# Mutating a nanobody against an Undibacterium DUF4936 protein

The target was a DUF4936 family protein from Undibacterium: MDCYIYYKAPEASSRQVQVCVQRLFRYLLDHHAVMNNAPLQMPILQRRPESEHGVQTWMEVYRNIPENFAHLAQDAAIASGIIEFLVGDRRLEYFIDADGN

The starting nanobody, numbered sequentially like the target, was: EVQLVESGGGLVQTGGSLRLSCTASGSISGFFFMGWYRQVPGTQYELVAGIYRRGTTHYEDSVKGRFTISRDNAKNTLYLQMNSLKPEDTGMYYCAGYDDDGDRFSWGQGTQVTVSS

A model of the two together, with the target as the first chain:
Amino acid sequence: MDCYIYYKAPEASSRQVQVCVQRLFRYLLDHHAVMNNAPLQMPILQRRPESEHGVQTWMEVYRNIPENFAHLAQDAAIASGIIEFLVGDRRLEYFIDADGN
Amino acid sequence: EVQLVESGGGLVQTGGSLRLSCTASGSISGFFFMGWYRQVPGTQYELVAGIYRRGTTHYEDSVKGRFTISRDNAKNTLYLQMNSLKPEDTGMYYCAGYDDDGDRFSWGQGTQVTVSS
């Protein structure tokens, strides 16, 4: 199961978003390794190429998430400082491979 | 490198109050984020309350209205005021946070809170 987390932030905050997400990813990698005895796959940060009225859309991509990932991801986001830059909410969507894997 | 030390835990009856304190070997004003985490043995850590340098706070839903996080830079101390305590609040409470460079997430040693029925 994979998790996609997306949100909007001002274009002027682009550097700060990236710094916060680096902290967020490090938090998750460190805490996941301790709790699950296995490393989380390296997550990826992407954004849409266009901005709309000075607002960018960002996406975090997580492969093969553990159980209770949503709670850990929320705590990581709060600790990273990213919440202070958002326009609106962080939204989560879950996907599996088309063949049910 | 930066050491965090908690105190103020103990045994309290349901409905009671406790105030946890956390001091740092360096200045707490050097942390952009500090928080209180709790763990019941065999479970994962959960963020109970957090505070940013700017003063903005965050609370887990189950403690909103009962717990208050605050800091006093003059006393170099982070606090958690816990009111209307419930047995489900029992756990080991940790002070933790990110310093200005964001390079390390520092954890304290923990202080036990036990709420009896």

Every structure and every change in binding described here was predicted by computation, not measured.

1. The first variant carried H58L/D103W. In the starting template, binder H58 (CDR2) lay against target I78, while D103 (CDR3) made a salt bridge and a backbone hydrogen bond with target R26. Predicted affinity fell sharply. No reliable complex emerged; losing the charge pair may have mattered, but the two mutations could not be separated.

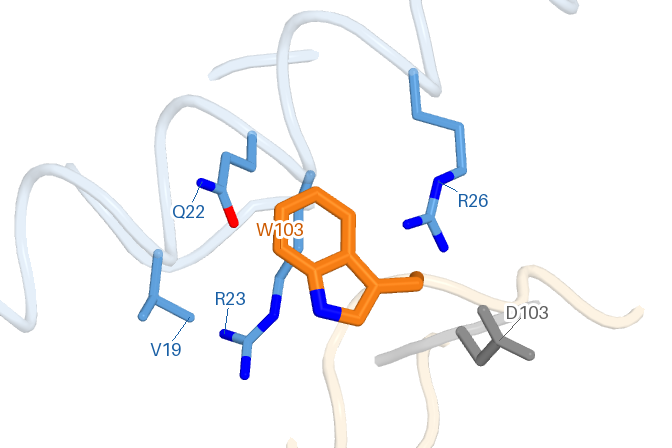
D103W overlaid on the template's pose near target Q22, R23 and R26, with the old side chain gray, the new one orange and target residues blue. In every panel, a dashed line is a polar contact in that particular model; the text goes by what most predictions agree on, which may be fewer bonds.

2. D100E/D103E/F105Y altered CDR3, where D100 had no stable partner, D103 paired with target R26 and F105 rested on target Y27. Predicted affinity rose, and this variant became the template. E100 formed a salt bridge and a backbone hydrogen bond with target R23, whereas E103 only grazed R26 and Y105 had no consistent contact. Glutamate's extra reach at position 100 was a plausible, unisolated cause.

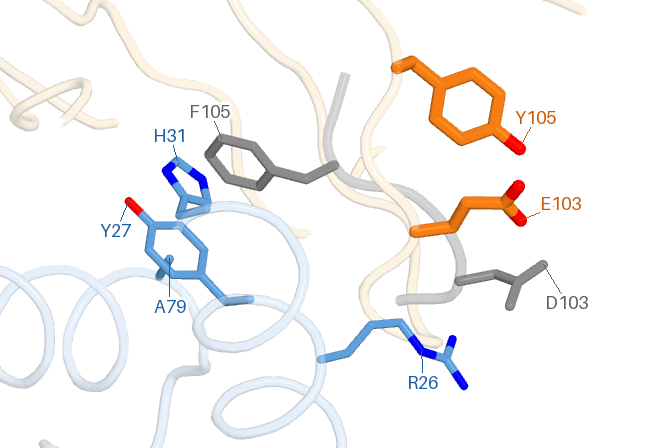
D103E and F105Y beside target R26, Y27, H31 and A79.

3. Next came F33S/Y98L/G102T. F33 (CDR1) covered target I78 and A79, Y98 (CDR3) leaned on target Y27 and hydrogen-bonded to target H31, and G102 (CDR3) brushed target R23 and R26. There was a large fall in predicted affinity. The binder could not be placed reliably, perhaps because two rings covering the target's helices were gone.

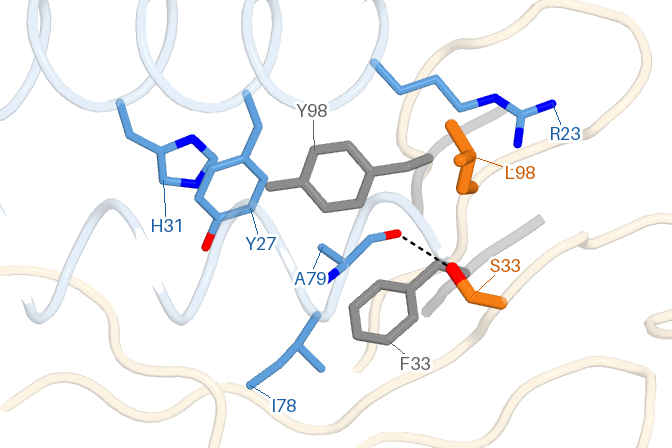
Y98L and F33S with target Y27, H31, I78 and A79.

4. Y52N/H58L/Y98A replaced Y98 again, along with two CDR2 residues at target I78: Y52 hydrogen-bonded to its backbone and H58 lay against it. Predicted affinity dropped steeply. The new contacts were uncertain, although asparagine and alanine were probably too short to stand in for tyrosines.

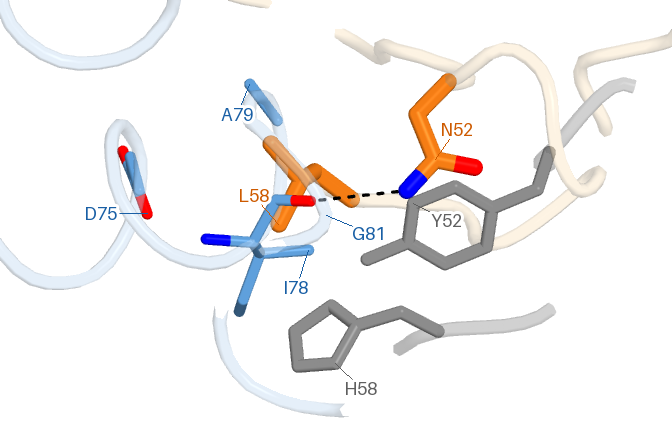
Y52N and H58L near target D75, I78, A79 and G81.

5. G102L/R104N changed the glycine that skimmed target R23 and R26, and a CDR3 arginine salt-bridged to target D30. Predicted affinity rose, making this the new template. L102 found no steady partner and N104 scarcely reached target R26 and D30. However, binder Y98 shifted from target Y27 onto R23 and R26, and binder Y105 gained a hydrogen bond to the R23 backbone. The benefit may therefore have come indirectly, through a repositioned loop.

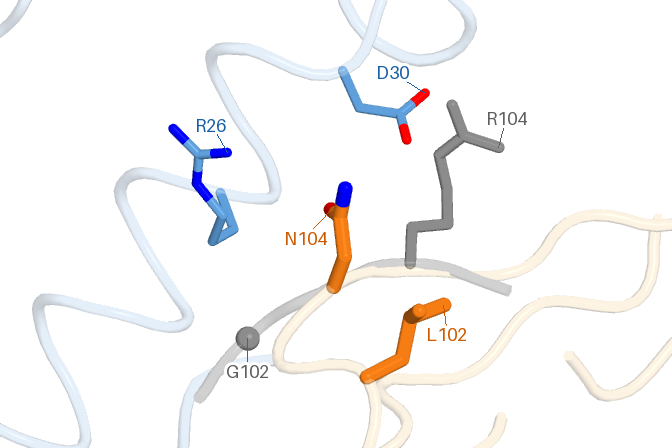
R104N and G102L near target R26 and D30, with the previous binder overlaid on the new pose.

6. In Y98L/E103R/N104Y, the tyrosine now lying on target R23 and R26 was exchanged, as were E103 and N104, both in faint contact with R26. Predicted affinity fell far below the template's. No dependable binding mode appeared. Losing the ring and placing a positive charge near the target's arginines could both have hurt.

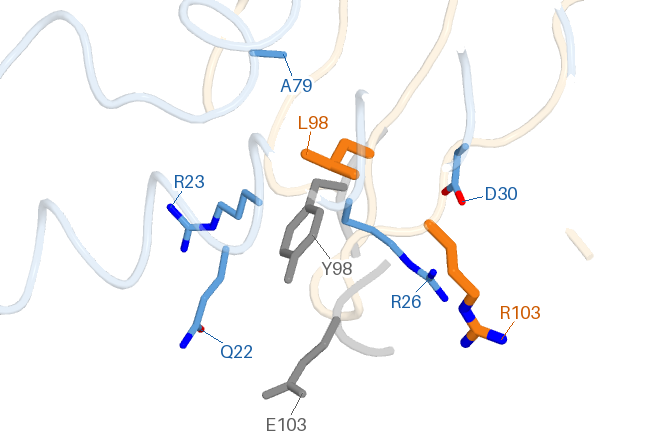
Y98L and E103R among target Q22, R23, R26 and D30.

7. F32P/E100L/E103D involved F32 (CDR1), which sat against target R23, S80 and G81, together with E100, the partner of R23, and the loosely engaged E103. The result was a steep fall in predicted affinity. P32 kept only R23, and L100 hardly reached it. D103 regained its bonds to target R26, apparently too little to offset the lost aromatic packing and R23 salt bridge.

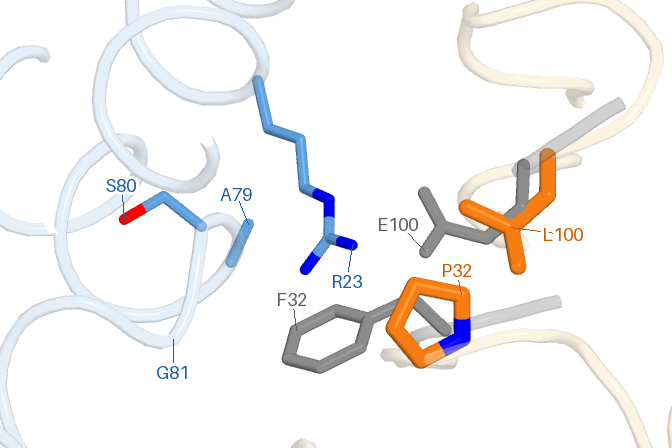
F32P and E100L beside target R23, S80 and G81.

8. F32Y/Y105L added a hydroxyl to the ring at target R23, S80 and G81, and replaced Y105, which bonded to the R23 backbone and lay across target R26, Y27 and A79. Predicted affinity fell heavily. Y32 lost G81, L105 touched only target H31, and binder Y98 slid back to Y27. This suggested that a ring at 105 helped organize CDR3, though F32Y may have contributed.

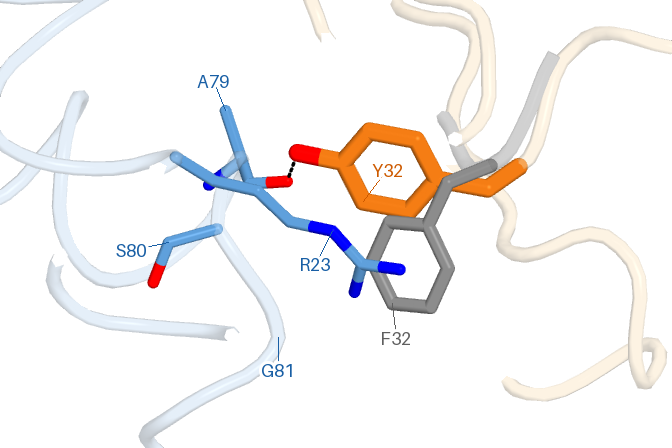
F32Y with target R23, A79, S80 and G81.

9. F33L/E103P/N104A changed the phenylalanine over target I78 and A79 and two residues at the fringe of target R26. Predicted affinity was much lower, and the model settled on no trustworthy complex. Leucine may have covered the hydrophobic patch poorly, or proline may have distorted CDR3.

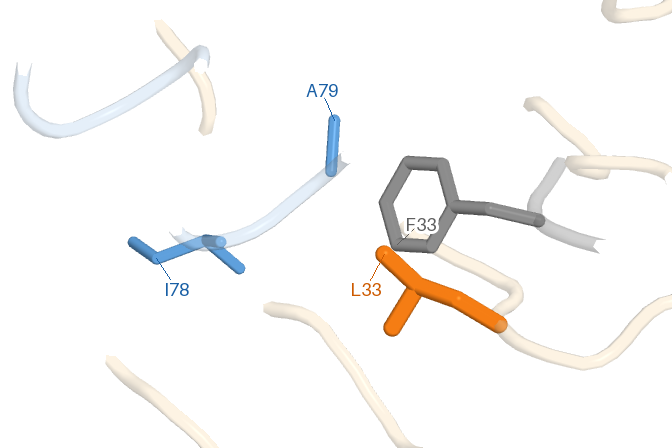
F33L beside target I78 and A79.

10. D99L/N104R replaced a CDR3 aspartate with no lasting target contact and restored arginine where N104 grazed target R26 and D30. Predicted affinity fell. L99 remained unengaged, R104 did not recover its salt bridge to D30, and binder Y105 lost target A79. The mutated residues' own contacts did little to explain the fall.

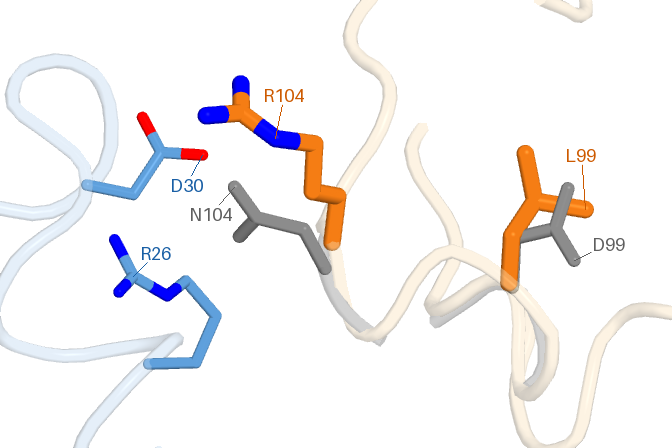
N104R and D99L with target R26 and D30.

11. Y52D/H58R put charges at the two CDR2 positions that held target I78. A large drop in predicted affinity followed. The binder's placement was unresolved, but charged groups would be expected to suit an isoleucine surface poorly, since burying them strips away their water.

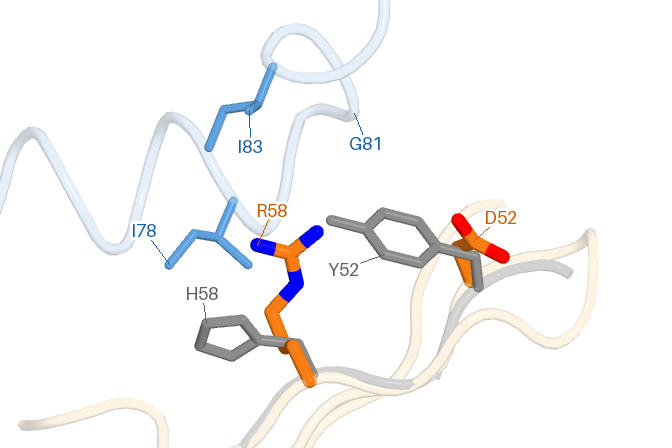
H58R and Y52D overlaid on the template's pose near target I78, G81 and I83.

12. F32Y/F33V changed both CDR1 rings that spanned target R23 and the stretch from I78 to G81. Predicted affinity fell sharply, with no credible arrangement to inspect. Valine was probably too small to cover I78 and A79, although the hydroxyl at 32 could also have been costly.

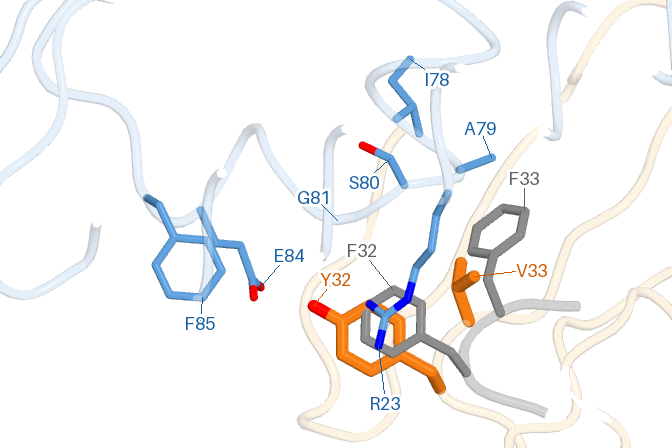
F32Y and F33V near target R23, I78, A79, S80 and G81.

13. F32H/E103A placed a polar ring where F32 met target R23, S80 and G81, and shortened E103, which brushed target Q22 and R26. Predicted affinity declined greatly. H32 hydrogen-bonded to R23 and the S80 backbone but lost G81, while A103 still grazed R26. The new hydrogen bonds seemingly did not repay the loss of phenylalanine's packing.

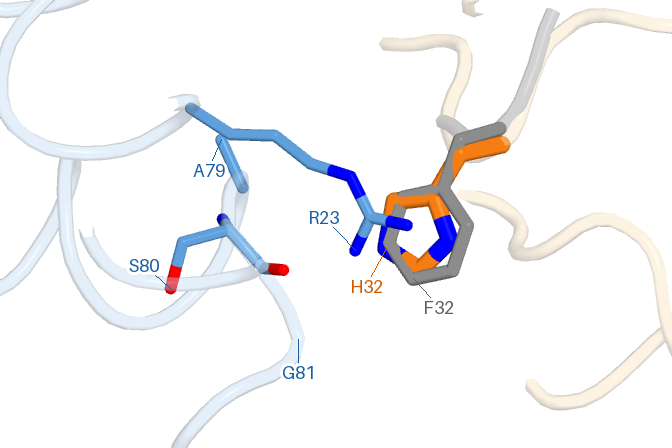
F32H beside target R23, A79, S80 and G81.

14. Y52F/Y98D/Y105G altered three tyrosines: Y52 at the backbone of target I78, and Y98 and Y105 along the target helix bearing R23 and R26. The fall in predicted affinity was large. No well-defined complex remained, plausibly because so much of CDR3's aromatic surface had been removed.

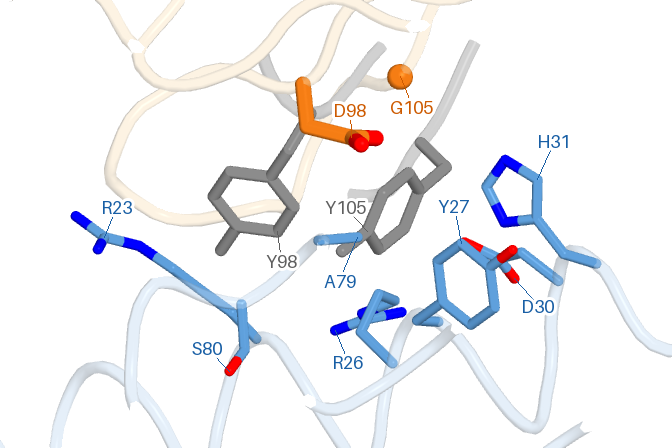
Y105G and Y98D with target R23, R26, Y27 and A79.

15. F32L/Y98F swapped the ring at target R23, S80 and G81 for leucine and took the hydroxyl from the tyrosine on target R23 and R26. Predicted affinity dropped far. The contacts could not be assigned, so either the flat ring at 32 or the hydroxyl at 98 might have been needed.

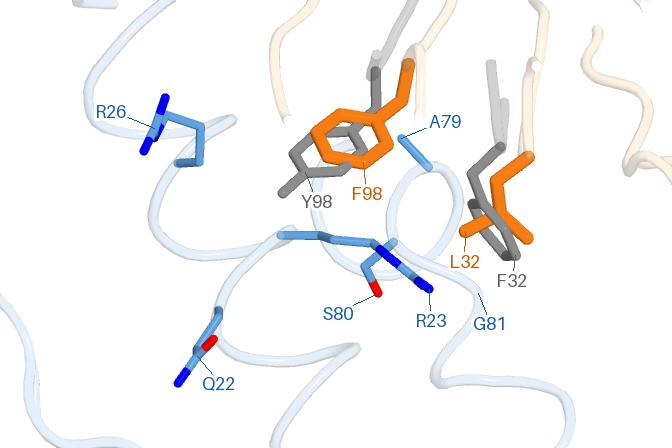
F32L and Y98F near target R23, R26, S80 and G81.

16. In R54S/H58Y/Y105W, the outgoing R54 (CDR2) was salt-bridged to target E84, H58 touched target I78, and Y105 lay across target R26, Y27 and A79. Predicted affinity held about level, and the template was kept. Y58 and W105 preserved that packing, while the salt bridge and the hydrogen bond to target R23's backbone disappeared. Aromatic coverage appeared to matter more than those polar links, unless gains and losses cancelled.

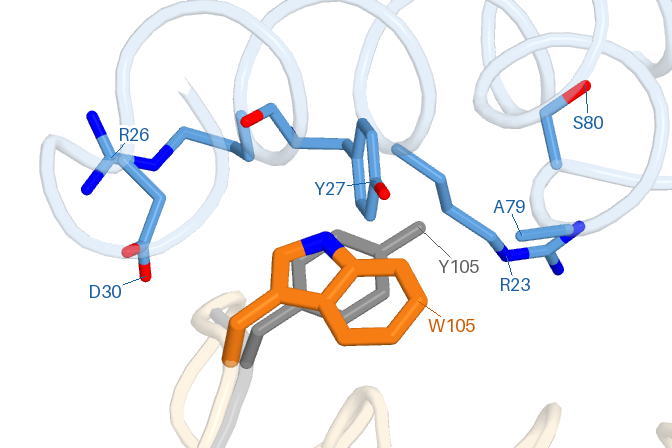
Y105W among target R23, R26, Y27 and A79.

17. F32Y/Y52F/N104V added a hydroxyl to F32 at target R23, S80 and G81, removed one from Y52 at target I78, and replaced N104 near target R26 and D30. Predicted affinity fell steeply. Y32 hydrogen-bonded to R23 but left S80, F52 traded the I78 hydrogen bond for contact with G81, and V104 had no stable partner. Either hydroxyl change could have disturbed the fit.

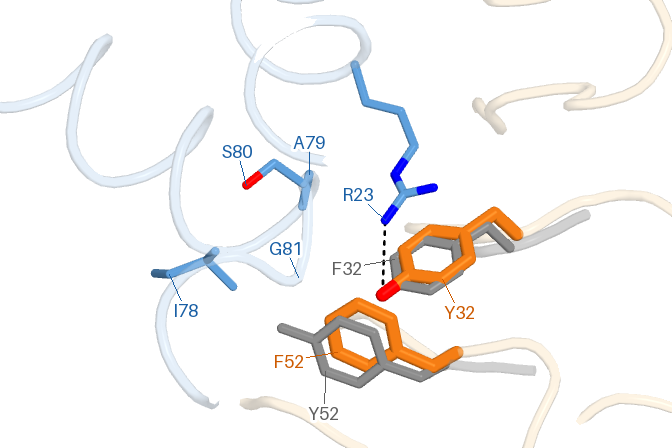
F32Y and Y52F beside target R23, I78, S80 and G81.

The best design was variant 5, which carried D100E/G102L/D103E/R104N/F105Y and had far higher predicted affinity than the start: EVQLVESGGGLVQTGGSLRLSCTASGSISGFFFMGWYRQVPGTQYELVAGIYRRGTTHYEDSVKGRFTISRDNAKNTLYLQMNSLKPEDTGMYYCAGYDEDLENYSWGQGTQVTVSS

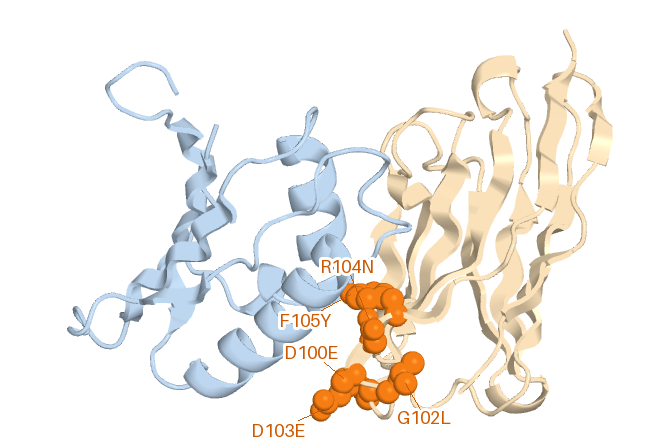
The final complex, with the target pale blue, the binder pale orange and side chains differing from the start as orange spheres.

The predictions favored a binder that laid aromatic rings over two target stretches, R23 to Y27 and I78 to G81. Binder F32 bridged them, F33 covered I78 and A79, Y52 and H58 flanked I78, and Y98 and Y105 lined the R23 helix. Framework residues Y37, Q44, Y45, L47 and W107 extended the interface but were never varied.

The favored CDR3 had glutamate at 100 to reach target R23, with leucine at 102 and asparagine at 104 possibly shaping the loop. Binder positions 58 and 105 accepted larger aromatics, and the salt bridge from 54 seemed dispensable in that combination. The predictions argued against small or aliphatic replacements for the rings, and against charges beside target I78. Every variant that changed binder F32, F33, Y52 or Y98 lost much predicted affinity, even with conservative substitutions, so these were the residues to keep, although none was mutated alone.